User: The target is a bacterial phosphoribosyl-AMP cyclohydrolase and the binder is a nanobody. How does the starting design sit?
Target: MRPDFERNGGLIRVIAQDAVTYEVLMDAFMSEEAFDETMRTGRVVYYSRSRMRIWRKGEESGHVQLVRSIRINCNRDALLILVEQVGLAACHDGYRSCYYREITDDGWKVISERVFDPQVVYGKKGT
Starting nanobody: DVQLQASGGGSVQAGGSLRLSCVASQNLDDFRVIGWYRQVPGSQRERVALILANYIDYAGSVEGRFTISRDNAKNSIYLQMNNLKPEDSAVYYCRAVGDNEYWGQGTQVTVSS

Structure prediction before any mutation:
């Protein structure tokens, strides 16, 4: 059974979840080409809608996501991938999870600590 | 280093069956991806069947006719090929991917009309 890429214009949603803690780390999109590369390598590959191209997460930083299990939703248009997140952080902002803000009585609050400084990894000269 | 030993190829009439085997030199659980590719002369290797974790993916041309399986106790990967067609003739390679990518030496499958 392959995902239904035609249902949503060539893309499916992917949720990456920590295979050990079950923390939801991030969500993004996958084209059929990205899915096929994920199958070939065992590393999660996405499609960046903003850059309109394949996105090999962690290719530069080494912060790859190693596939441990794949689940598909009932419509076959989304995947839940249980991953081993290399380098501890899934989020470009330096947090383990992209879901690092929680709504509280006082508004949105950051609820986790950074595991790296994104200016050191991405935003300085020699990124 | 990892060794993959492929076997089980041969000649068969169209409509026949073959079972390919690939023995790894270590536990199959060390690999994230295991599978089979095939190649005809002058072409690139093409995917036949892959196992990634709990997911199995087949090339459309073989779906319903071929079955990939594994036996962890024997460190072995299998490809059961049923209802073989002349266009299935190729060298079949097993593949395993962990920290590195490893290939078997290949086994020839020839299907006669």

Reply: Every structure here, and every gain, loss or tie, is a computational estimate rather than a measurement. Numbering is sequential along each chain. The nanobody's CDR2 lies against the target's helix around M39, its strand around I70 and its N-terminus. CDR1 and CDR3 reach the end of that helix.

User: What does V33K/A53L do? Binder V33, in CDR1, grazes target M39 through G42, and A53, in CDR2, rests against target R68.

Reply: Predicted affinity falls sharply, and no reliable pose emerges. Both side chains grow and may crowd the interface, but neither can be blamed individually.

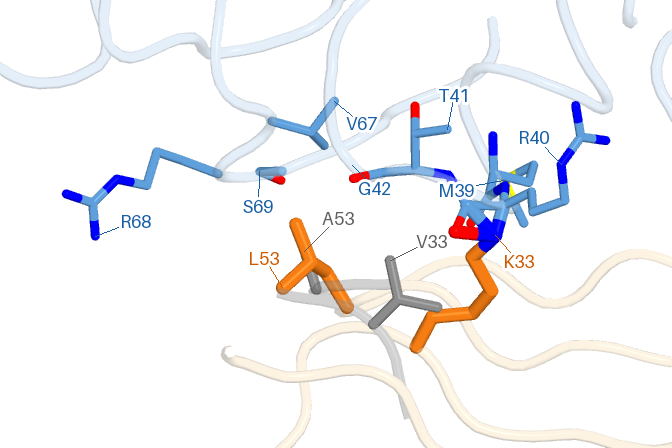
V33K/A53L near target M39 to G42 and V67 to S69, with old side chains gray, new ones orange and target residues blue. Here and below, any dashes link polar atoms that lie close in one sampled model; the discussion ignores those that don't recur across predictions.

User: And L52R? This CDR2 leucine nestles among target T38, M39, G42, V67 and I70.

Reply: Computed binding goes far down, with no dependable pose. A long, charged side chain probably suits this largely nonpolar hollow poorly.

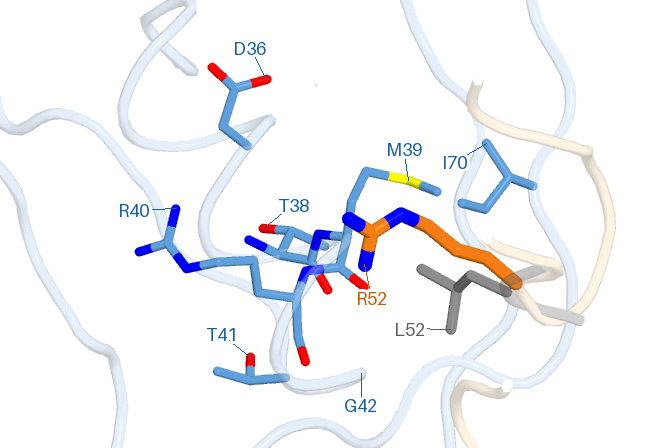
L52R overlaid on the earlier pose, near target T38, M39, G42 and I70.

User: What about V33I alone, at that light contact with the helix end?

Reply: Predicted binding is reduced. I33 presses on target T41 and G42, while binder L52 loses target T38 and binder R32 nears the like-charged target R68. The extra bulk may displace its neighbors.

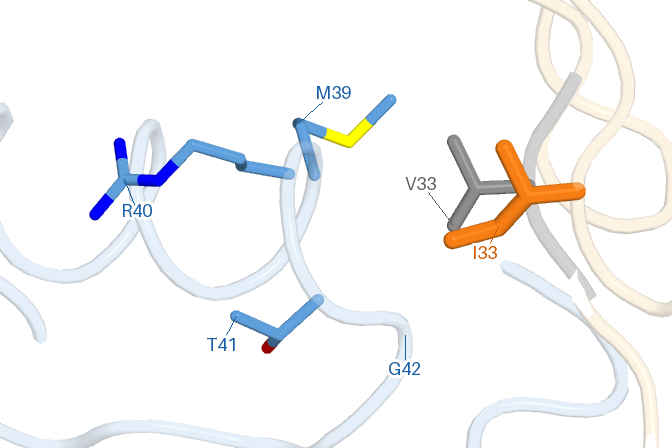
V33I beside target M39, R40, T41 and G42.

User: How does L52T fare, replacing the leucine between helix and strand?

Reply: It is expected to be a much weaker binder, and its placement is uncertain. Threonine is shorter and more polar, so it probably cannot fill the hollow.

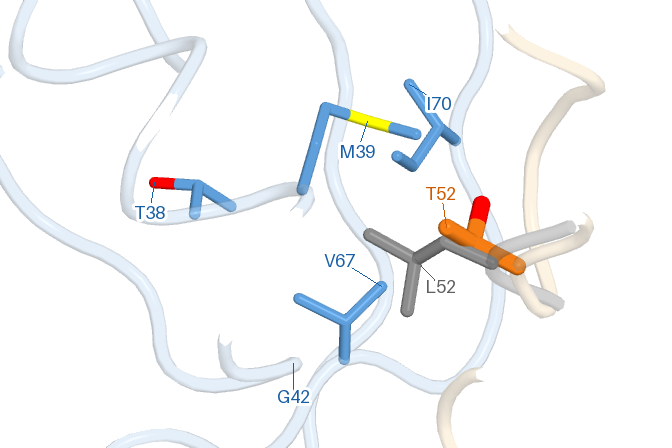
L52T overlaid on the earlier pose, near target T38, M39, G42, V67 and I70.

User: What happens with A53P, at the alanine against target R68?

Reply: This is predicted to weaken binding greatly, leaving no trustworthy pose. Proline restricts the backbone and may distort the CDR2 turn.

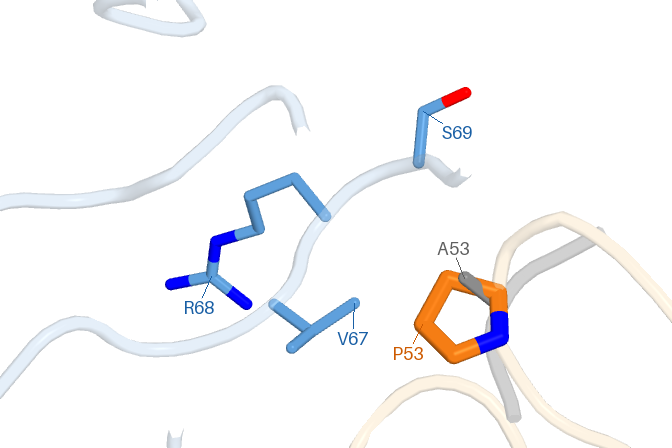
A53P overlaid on the earlier pose, near target V67, R68 and S69.

User: And D30S? This CDR1 aspartate has no lasting target contact.

Reply: Predicted binding is essentially unchanged, so the incumbent, the best design so far, stays. Serine makes no lasting contact either.

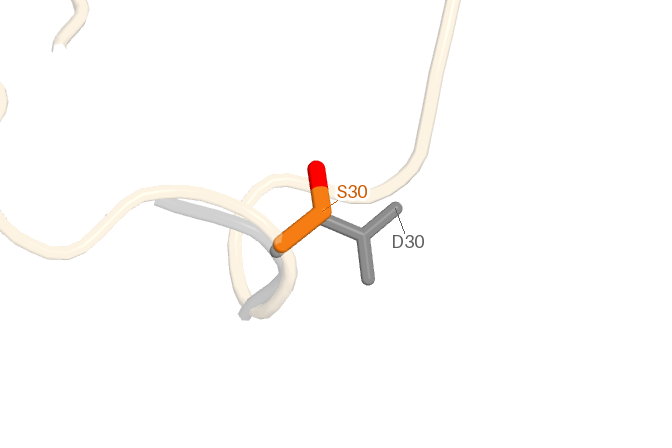
D30S, with no target residue close enough to draw.

User: What about R32Y? This CDR1 arginine hydrogen-bonds to the target's T41 backbone and leans on L66, near the like-charged R43.

Reply: Computed binding goes down. Tyrosine keeps target L66 but loses the hydrogen bond, which seems to matter more than relieving the repulsion.

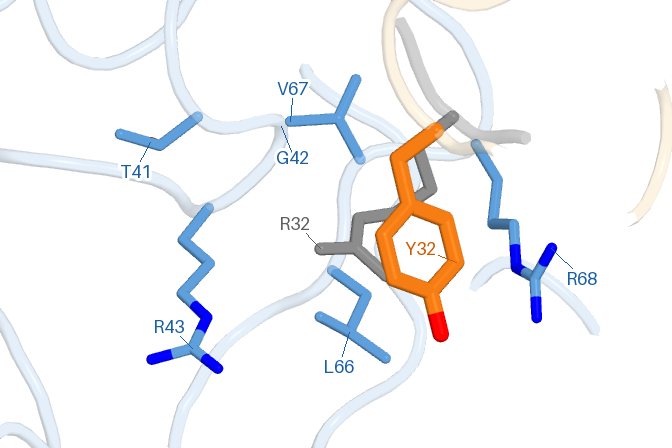
R32Y near target T41, G42, R43 and L66.

User: What does L50I do, where CDR2 meets target M39?

Reply: Predicted affinity rises, and this design becomes the incumbent. Isoleucine touches the same methionine, so the contacts don't explain the gain.

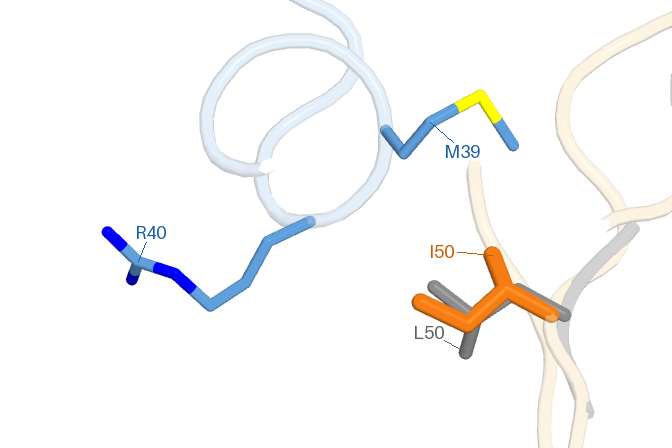
L50I beside target M39 and R40.

User: On that background, what about Y55W? The CDR2 tyrosine hydrogen-bonds to the target's M1 backbone and lies against F35, M39 and I70.

Reply: Predicted binding is improved, and W55 carries forward. Tryptophan keeps those contacts and adds target P3, I72 and L79, though binder N54 loses its hydrogen bond to target S69. The larger ring probably covers this hydrophobic patch more fully.

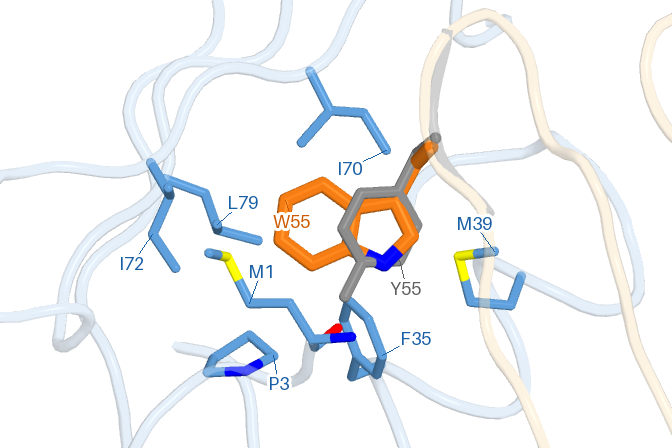
Y55W among target M1, P3, F35, M39, I70, I72 and L79.

User: And V33T/V97G? Binder V33 skims the helix end, and V97, in CDR3, brushes target R40 and T41.

Reply: The pair is predicted to strengthen binding, and both mutations join the incumbent. T33 hydrogen-bonds to the target's R40 backbone and sits against R40 and T41, while G97 hardly reaches R40. Binder D99 gains a salt bridge to target R43, though binder L52 and W55 lose target I70 and L79, respectively. Threonine may supply a polar group without bulk, and glycine may let CDR3 settle, but their contributions cannot be separated.

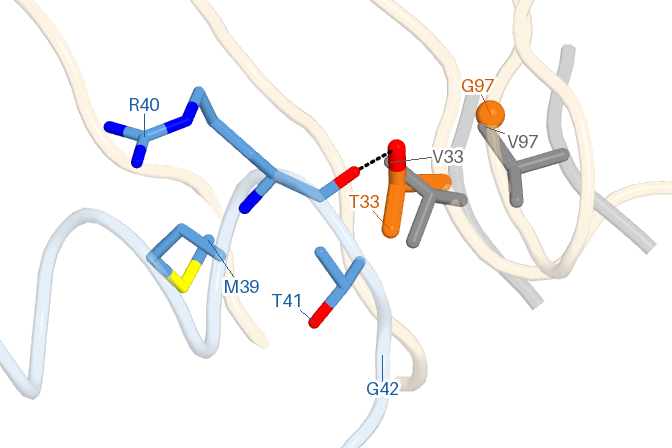
V33T/V97G near target M39, R40, T41 and G42.

User: What about W55Y/R95Q? Binder W55 now covers target M1, F35, M39, I70 and I72. R95, in CDR3, lies against target R40 and hydrogen-bonds to its backbone.

Reply: Computed binding goes down steeply. Y55 hydrogen-bonds to the target's M1 backbone but misses I72, and Q95 keeps the backbone bond without the packing. Binder framework residue E63 also loses its bond to target M1. Either smaller side chain could contribute.

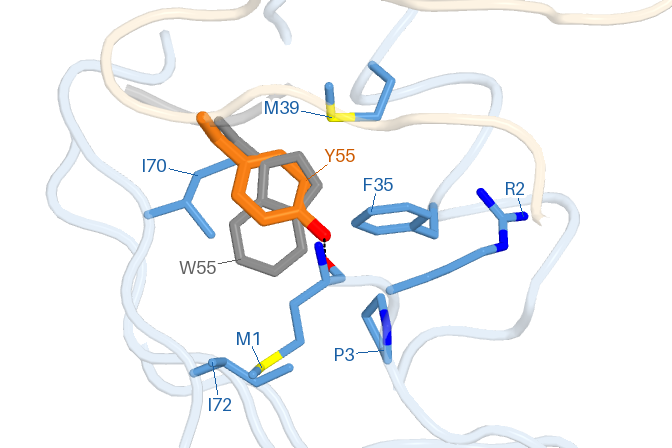
W55Y near target M1, F35, M39, I70 and I72.

User: And R95Q alone, at that contact with target R40?

Reply: Predicted affinity falls, though less steeply. Glutamine scarcely reaches target R40 here, and a new salt bridge to it from binder E101 does not compensate. Arginine's length probably matters, and the double mutation's larger loss suggests tryptophan matters too.

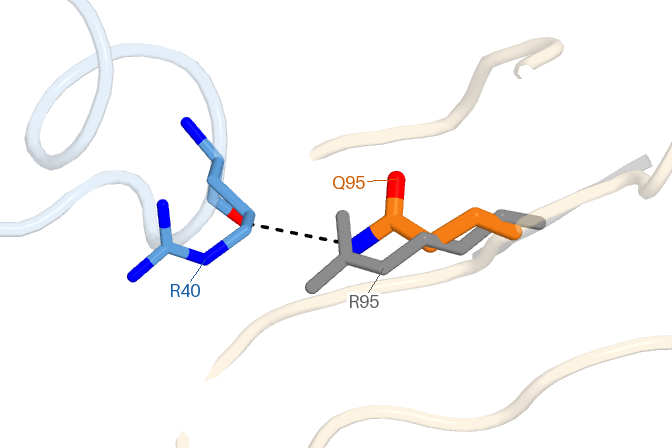
R95Q beside target R40.

User: How does D57Y fare? This CDR2 aspartate forms a salt bridge with target R2, near the like-charged target D36.

Reply: Predicted binding is greatly reduced. Tyrosine lies against target R2, F35 and M39, and binder R47 pairs with target D36, but the original salt bridge disappears. Binder L52 also loses target G42, and binder W55 loses target I72. The ring probably sacrifices a useful charge pair and disturbs nearby packing.

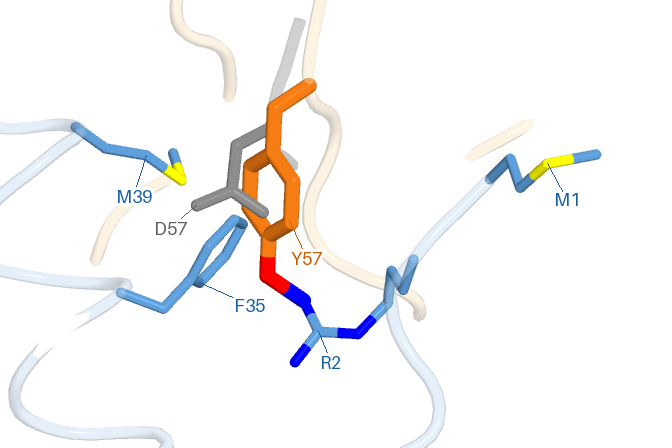
D57Y near target M1, R2, F35 and M39.

User: What about R32K? The arginine still bonds to the target's T41 backbone and now touches both G42 and L66.

Reply: This is expected to be a weaker binder. Lysine retains only target L66. Like tyrosine, it misses the backbone bond, suggesting that arginine's hydrogen-bonding geometry counts for more than charge alone.

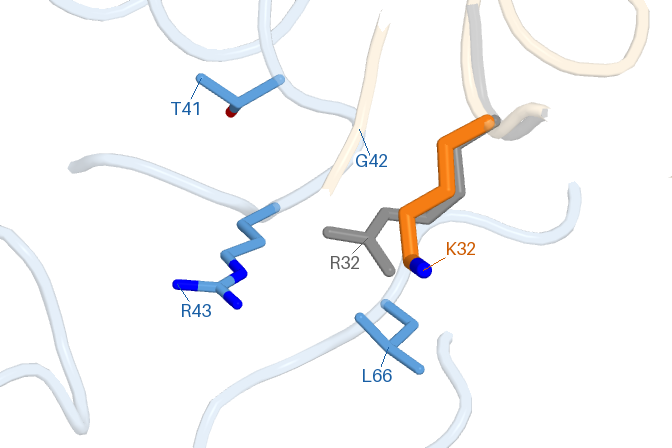
R32K near target T41, G42, R43 and L66.

User: And N54Y? This CDR2 asparagine rests on target S69 and I70 and hydrogen-bonds to the I70 backbone.

Reply: Predicted affinity falls sharply. Tyrosine makes no lasting target contact, while binder A53 and E63 lose target R68 and M1, respectively. The ring is probably too large to sit along the strand.

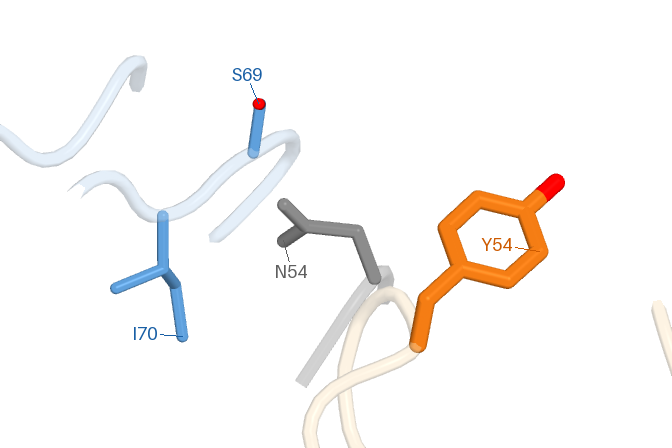
N54Y near target S69 and I70.

User: What does L52A do? The leucine now contacts target T38, M39, G42 and V67.

Reply: Computed binding goes far down, and no convincing pose remains. Alanine probably leaves the hollow empty. Together with arginine and threonine, it suggests this site needs both leucine's size and its nonpolar character.

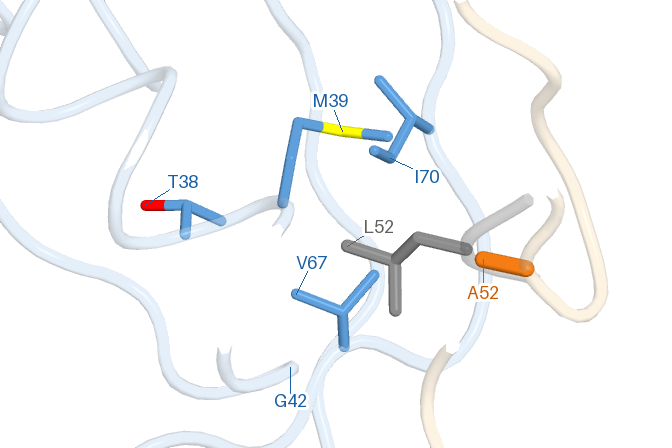
L52A overlaid on the earlier pose, near target T38, M39, G42, V67 and I70.

User: Which design is best overall?

Reply: The one carrying V33T/L50I/Y55W/V97G. It is expected to be a much stronger binder than the start, and its interface is modelled with confidence.
Final nanobody: DVQLQASGGGSVQAGGSLRLSCVASQNLDDFRTIGWYRQVPGSQRERVAIILANWIDYAGSVEGRFTISRDNAKNSIYLQMNNLKPEDSAVYYCRAGGDNEYWGQGTQVTVSS

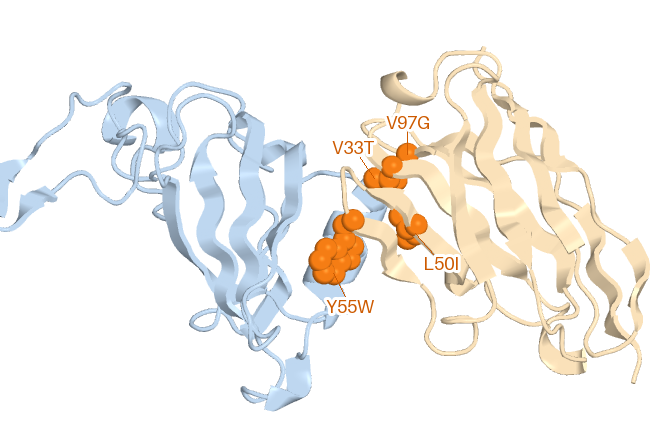
The final complex, with the target pale blue, the binder pale orange and side chains that differ from the start as orange spheres.

User: What does this target want from a binder?

Reply: The predictions favor a hydrophobic center around target M39: binder L52 between helix and strand, I50 beside it, and the broad W55 ring reaching target F35, I70 and I72. Around that, they favor hydrogen bonds from binder R32, N54 and R95 to the target backbone at T41, I70 and R40, respectively. Binder D57 and D99 supply acidic partners for target R2 and R43. The small T33 and G97 are favored as a pair.

On the binder, the predictions argue against shrinking or charging L52, adding bulk at 33, placing proline at 53, placing tyrosine at 54 or 57, and giving up the arginines at 32 and 95.